Biochemist: The target is the bacterial heat shock protein HspQ: MDETKTKFKIGQIIKHKLFDYTGVIFDIDPVYEGTEEWYEKMAQTKPPKDSPWCHVLVGDDDKTTYVAEKNIEEVLNPKPIKHPMVEYIFEEFDGKEYQLKFKAN

The starting nanobody is: QVQLQESGGGLVQAGGSLRLSCAASGSTFFISLMGWYRQAPGKQRELVAAITSKGRPFYANSVKGRFTISRDNAANTVYLQMNSLKPEDTAVYYCNVVELLSERKSERYWGQGTQVTVSS

Here is the predicted structure of the unmutated complex.
């Protein structure tokens, strides 16, 4: 996804504003793409559906999250993300961000 | 609670093909990642391929160009087309899905595994 309206990009390390975790973005939806039921029950902060939502590999975890762009922020001095999927999805950490290992043909 | 039903494993000669499938059922609201891991005897379980809900695939280097992962979101089913199989691909293959439970929580589910044996 390469929409010019997104504030963040795939491979960027981010921090959740409310739940105090960091992670790396591995996919971005330009608008909310989940179900209405999930949003009503599971999107605890009720952030906007008409702006980007990010799929995130959570640091020090083996799971993922789905978070609104409005609920995340840049990490100023990022460190490598410890997650078992990172080595399969991304090239080595370059000191600030990750690059995807595989390119679409 | 998500249940996974795998199929498609078996015995095949080197150079041959197999297609694995895995259907997720139960109370699944939102599946983030679907994929396949494998474990050969004496080795750690490793990712083979994964695919996002938008269809973006990821592959281990050892299978890139030979395996193709795909996903049918309406059926909550993931497929692995395995071509040009080598004896080194012999392993138990495990289906895996990640269900999003909230903005900060998800759950990972594993299939029971299916044996793939590639004879030389």
């Amino acid at each position: 996804m390469d929409e010019t309206k997104t504030k963040f990009k795939i491979g960027q390390i981010i921090k959740h504003k409310l739940f105090d975790y960091t992670g790396v973005i591995f996919d971005i939806d330009p608008v909310y793409e989940g179900t209405e039921e999930w949003y009503e029950k599971m999107a605890q902060t009720k952030p906007p559906k008409d702006s980007p939502w990010c799929h995130v590999l959570v640091g020090d975890d083996d799971k993922t999250t789905y978070v609104a762009e409005k609920n995340i922020e840049e990490v100023l001095n990022p460190k490598p993300i410890k997650h078992p999927m990172v080595e399969y999805i991304f090239e080595e950490f370059d000191g600030k961000e990750y690059q995807l290992k595989f390119k679409a043909n | 609670q998500v249940q996974l039903q795998e199929s498609g494993g078996g015995l095949v000669q080197a150079g041959g093909s197999l297609r694995l499938s895995c259907a997720a059922s139960g109370s699944t609201f939102f599946i983030s990642l679907m994929g396949w891991y494998r474990q050969a005897p004496g080795k750690q379980r490793e990712l083979v391929a994964a695919i996002t809900s938008k269809g973006r695939p990821f592959y281990a280097n050892s299978v890139k160009g030979r395996f193709t992962i795909s996903r049918d979101n309406a059926a909550n089913t993931v497929y692995l087309q395995m071509n040009s199989l080598k004896p080194e691909d012999t392993a138990v293959y495990y289906c895996n899905v990640v269900e999003l439970l909230s903005e900060r929580k998800s759950e990972r589910y594993w299939g029971q595994g299916t044996q793939v044996t590639v004879s030389s």

All structures and binding outcomes here are computed, not measured.

Does the nanobody gain or lose affinity with Phe29Tyr + Phe30Gly + Arg108Asp?

Structural biologist: It loses predicted affinity. Tyr29 adds packing against target Trp38 and Met42, but Gly30 lacks the ring that lay against target Gly34, Trp38 and Tyr66. Asp108 replaces a hydrogen bond to the backbone of target Asp62 with a nearby like charge. Either cost could matter.

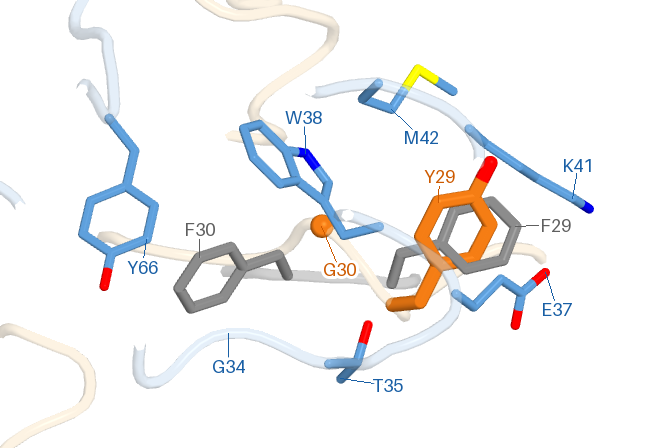
Phe29Tyr + Phe30Gly near target Glu37, Trp38 and Tyr66, with old side chains gray, new ones orange and target residues blue. Only one of the repeated predictions is pictured each time, with dashes for its possible hydrogen bonds; the discussion ignores those that don't recur across predictions.

Biochemist: Ser32Gln + Arg56Lys + Phe58Leu + Tyr59His: keep or toss?

Structural biologist: Toss; predicted binding worsens. Gln32 adds hydrogen bonds to target His55 and Thr65, Lys56 preserves the salt bridge to target Asp27, and Leu58 reaches more of the target. However, binder Leu47 and Thr52 lose their packing against target Met85 and Phe26, respectively. No single change can be blamed.

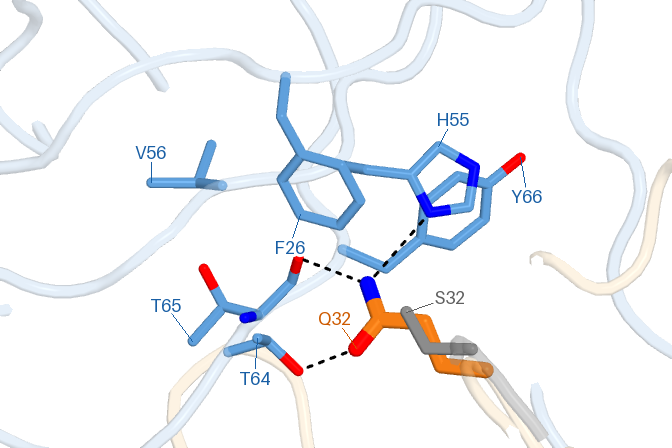
Ser32Gln near target His55, Thr64 and Thr65.

Biochemist: What happens to binding with Tyr59Leu?

Structural biologist: It is predicted to stay put, so Tyr59 remains. Tyrosine only grazes target Tyr88 and leucine only grazes target Phe102, suggesting a peripheral position.

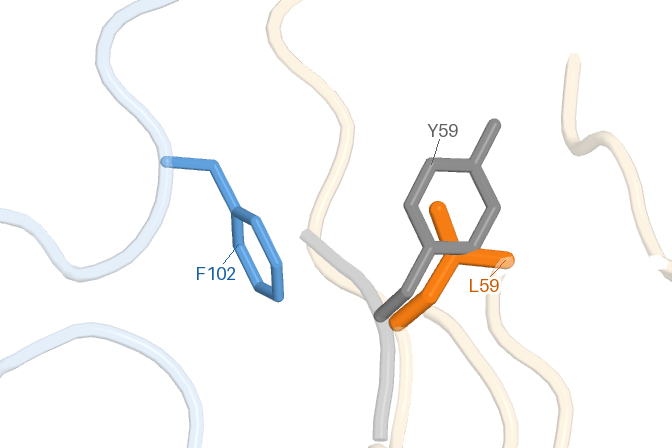
Tyr59Leu near target Phe102.

Biochemist: Does Phe29Asp + Ser32Thr + Leu100Met gain or lose affinity?

Structural biologist: It loses affinity in the prediction. Met100 reproduces leucine's contacts, but Asp29 stops packing against target Glu37, possibly through repulsion, and Thr32 drops the hydrogen bond to target Thr64. Binder Lys54 also loses its salt bridge to target Asp29.

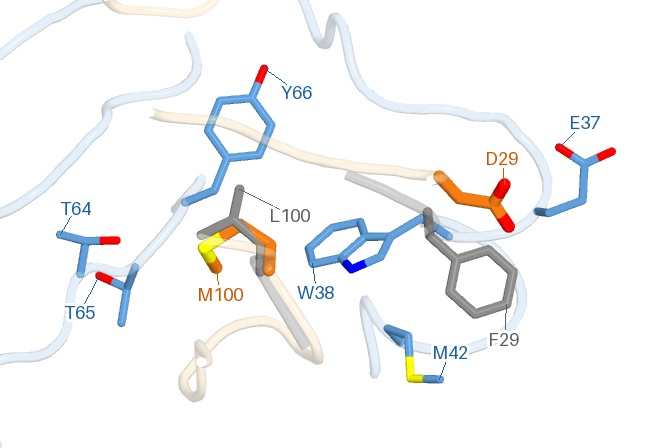
Leu100Met + Phe29Asp near target Glu37, Trp38 and Tyr66.

Biochemist: Ser102Arg: keep or toss?

Structural biologist: Toss; modelled binding worsens. This CDR3 serine rests against target Met42, whereas arginine just brushes target Trp38. Binder Leu33, Lys54 and Glu103 lose contacts too, so the larger side chain may shift the fit.

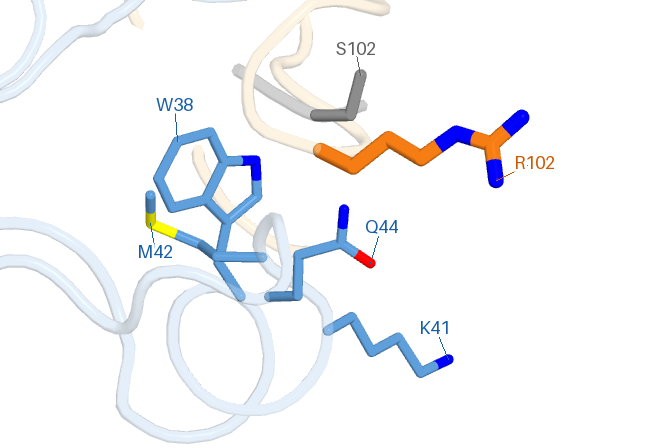
Ser102Arg near target Trp38 and Met42.

Biochemist: What happens with Ser32Lys?

Structural biologist: Predicted binding goes down sharply. In CDR1, a hydrogen bond to target Thr64 gives way to packing against target His55, and neighbouring binder Leu33 leaves target Phe26. A long, charged side chain probably fits poorly here.

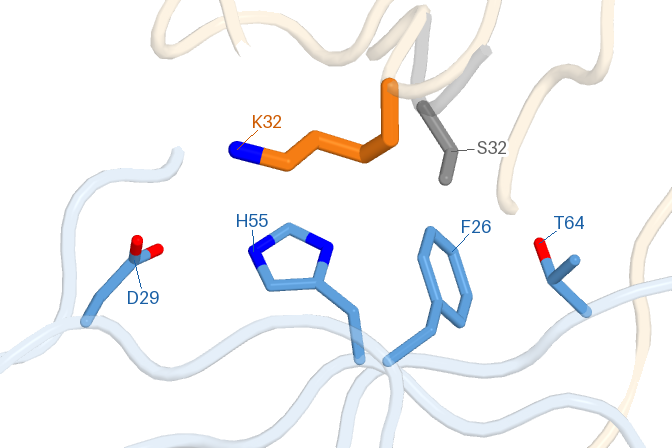
Ser32Lys near target Phe26, His55 and Thr64.

Biochemist: Is affinity gained or lost with Phe29Tyr + Arg56Ile + Leu101Ile + Lys105Arg?

Structural biologist: The prediction is a loss. Tyr29 adds contact with target Trp38, while binder positions 101 and 105 stay marginal. Ile56 cannot form arginine's salt bridge to target Asp27, which also loses its hydrogen bond from binder Thr52. Binder Lys54 pairs with that aspartate instead, perhaps without fully compensating.

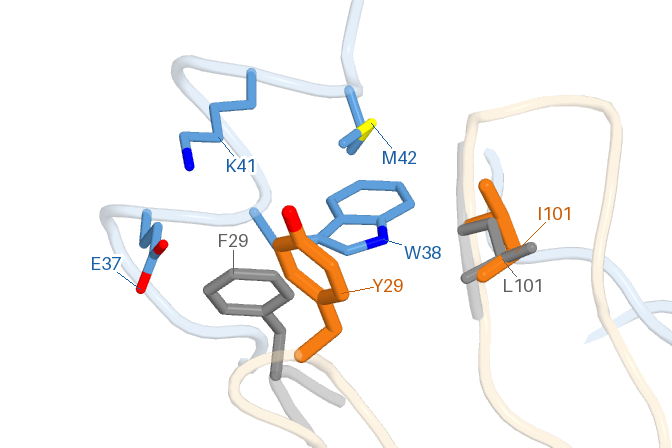
Phe29Tyr + Leu101Ile near target Glu37, Trp38 and Met42.

Biochemist: Ser32Tyr + Glu103Val + Arg108Val: keep or toss?

Structural biologist: Toss; predicted binding is far worse. The complex cannot be modelled reliably, so the new contacts are unknown. All three original residues made hydrogen bonds, Glu103 reaching target Gln44, Thr45 and Asn71, and valine's side chain can make none.

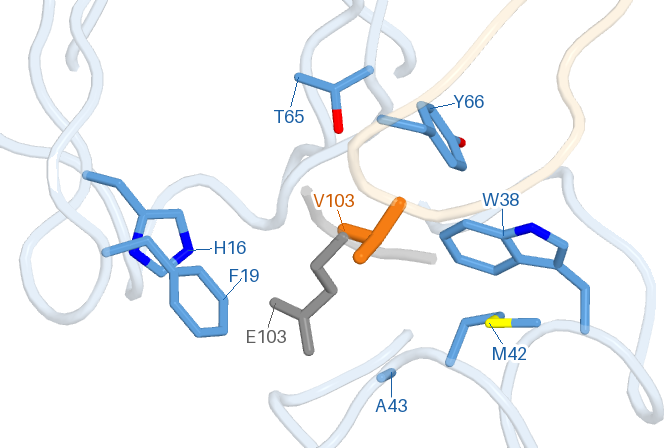
Glu103Val with target His16, Phe19 and Met42.

Biochemist: What does Lys54Arg do to binding?

Structural biologist: It is predicted to go up, and this becomes the working design. The CDR2 arginine keeps the salt bridge to target Asp29 and adds packing against both Asp27 and Asp29. Its broad, flat guanidinium group plausibly covers this acidic patch better than lysine's amine.

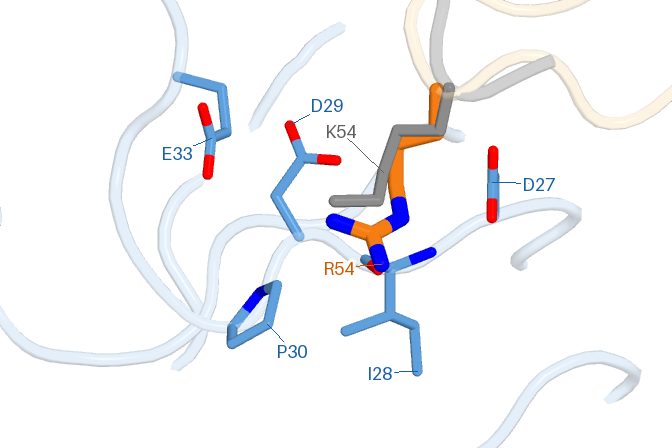
Lys54Arg near target Asp27 and Asp29.

Biochemist: Does Glu103Lys gain or lose affinity against that working design?

Structural biologist: It loses computed affinity. Lysine finds target Phe19, Met42 and Thr65, but gives up hydrogen bonds to target Tyr21, Gln44, Thr45 and Asn71. This polar site seems to prefer a carboxylate.

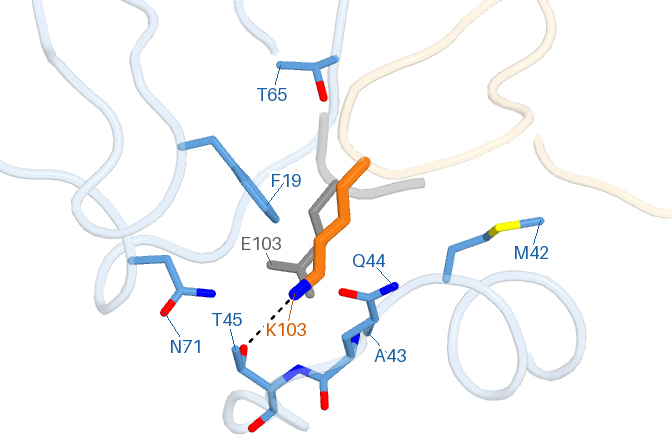
Glu103Lys near target Phe19, Met42, Thr45 and Asn71.

Biochemist: Val98Ile: keep or toss?

Structural biologist: Either; predicted binding is about the same, and the working design stays as it is. Both side chains only skim target Thr64, so the extra carbon appears to add little.

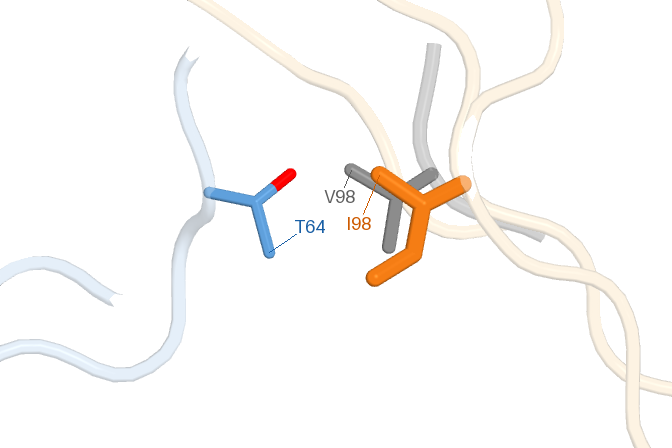
Val98Ile near target Thr64.

Biochemist: What happens with Val98Ile + Arg104Tyr + Lys105Asp?

Structural biologist: Binding is expected to rise, and all three changes carry forward. Tyr104 keeps contact with target Phe19 and adds Tyr21. Lys105 hardly met the target, whereas Asp105 forms a salt bridge with target Lys63. Binder Ser32 loses its hydrogen bond to target Thr64. Since Val98Ile alone is neutral, the aromatic packing and charge pairing are likelier explanations, though they cannot be separated.

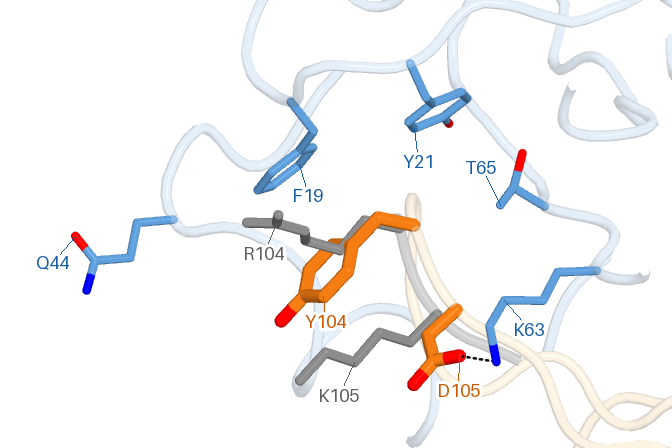
Arg104Tyr + Lys105Asp near target Phe19, Tyr21 and Lys63.

Biochemist: Does Phe58Met + Ser102Tyr + Tyr104Phe gain or lose affinity?

Structural biologist: It is predicted to lose affinity. Met58 still meets target Ile89, and Tyr102 gains packing against target Met42, but Phe104 holds only target Phe19, losing Tyr21. These modest differences don't clearly explain the result.

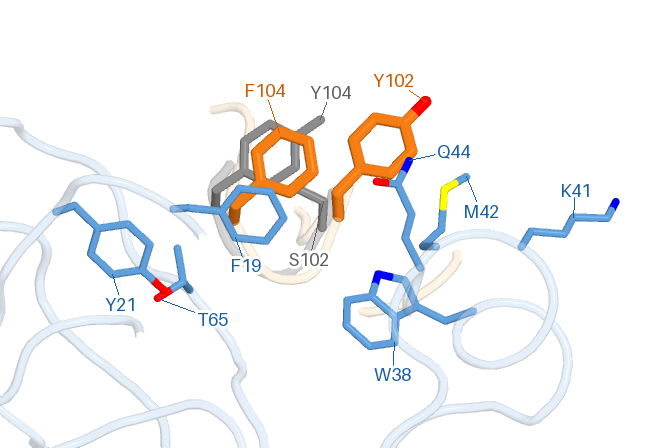
Tyr104Phe + Ser102Tyr near target Phe19, Tyr21 and Met42.

Biochemist: Phe30Trp + Arg54Ile + Glu103Trp + Tyr104Arg: keep or toss?

Structural biologist: Toss; computed binding worsens greatly, with no trustworthy placement of the nanobody. Removing Arg54's salt bridge to target Asp29 and Glu103's hydrogen bonds to target His16 and Asn71 plausibly contributes.

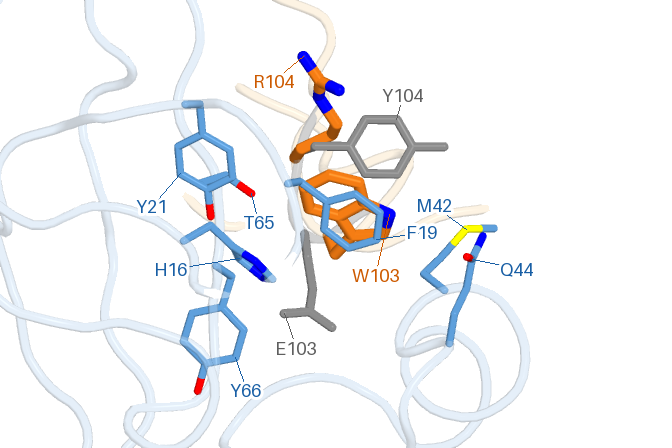
Glu103Trp + Tyr104Arg with target His16, Phe19 and Tyr21.

Biochemist: What happens to binding with Leu100Pro?

Structural biologist: It is predicted to hold steady, so leucine stays. Proline keeps the backbone hydrogen bond to target Trp38 and packing against Tyr66, but no longer packs against Trp38 or Thr65. Meanwhile, binder Ile31 takes over from Phe30 against those two target rings.

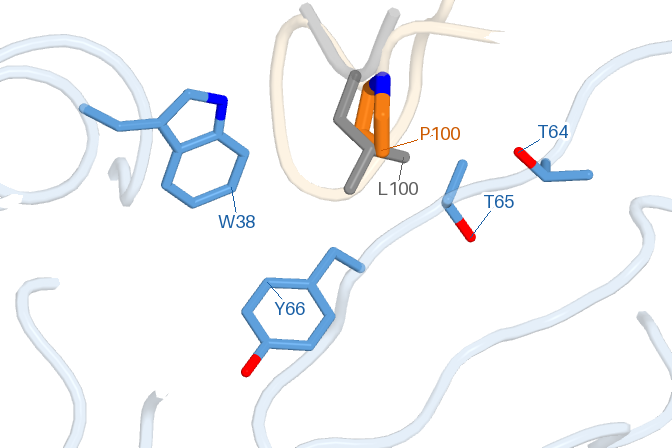
Leu100Pro near target Trp38, Thr65 and Tyr66.

Biochemist: Does Phe30Gly + Gly55Glu + Leu100Pro + Tyr104Ser gain or lose affinity?

Structural biologist: It gains predicted affinity and becomes the working design. Gly30 gives up the ring's packing, while binder Ile31 settles against target Trp38, His55 and Tyr66. Pro100 lies against target Thr65 and Tyr66, Ser104 keeps target Phe19 but loses Tyr21, and Glu55, like the glycine before it, makes no lasting contact. Proline may make Phe30 dispensable by letting Ile31 step in, which does not happen in the first round. That is an inference, as the four changes come together.

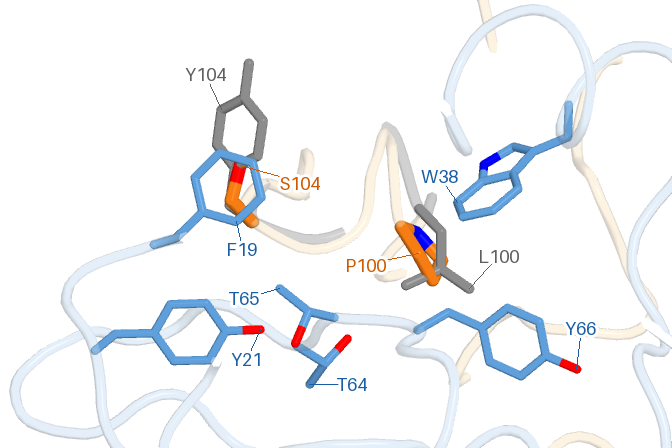
Leu100Pro + Tyr104Ser near target Phe19, Trp38 and Tyr66.

Biochemist: Which design is best overall?

Structural biologist: That one, with predicted binding far better than the start. It carries Phe30Gly + Lys54Arg + Gly55Glu + Val98Ile + Leu100Pro + Arg104Ser + Lys105Asp.

Its sequence is: QVQLQESGGGLVQAGGSLRLSCAASGSTFGISLMGWYRQAPGKQRELVAAITSRERPFYANSVKGRFTISRDNAANTVYLQMNSLKPEDTAVYYCNVIEPLSESDSERYWGQGTQVTVSS

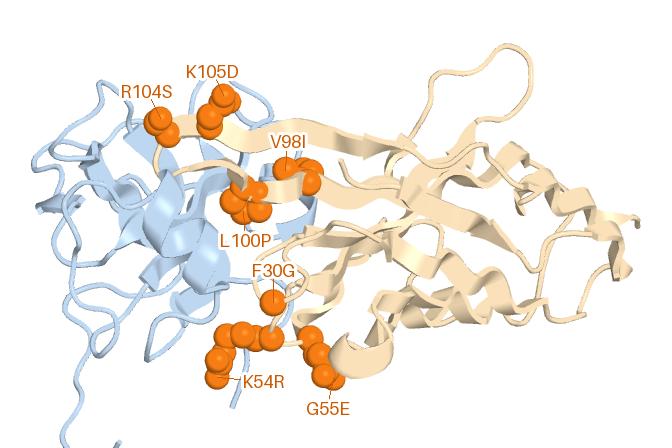
The final complex, with the target pale blue, the binder pale orange and side chains that differ from the start as orange spheres.

Biochemist: What does HspQ want from a binder?

Structural biologist: The predictions favor matched charges: binder Arg54 and Arg56 against target Asp29 and Asp27, binder Asp105 against target Lys63, and binder Arg108 against target Asp62. They also favor binder Glu103, hydrogen bonding to target His16 and Asn71.

Hydrophobic side chains supply much of the rest. Binder Ile31 and Pro100 cover the target's Trp38 and Tyr66 patch, binder Leu33 meets target Phe26, and binder Leu47 and Phe58 cover target Met85, Tyr88 and Ile89.

Single changes argue against lysine at binder positions 32 and 103 and arginine at 102. Combined changes suggest, less firmly, keeping the small serines at 32 and 102 and avoiding any loss of positive charge at 54, 56 or 108.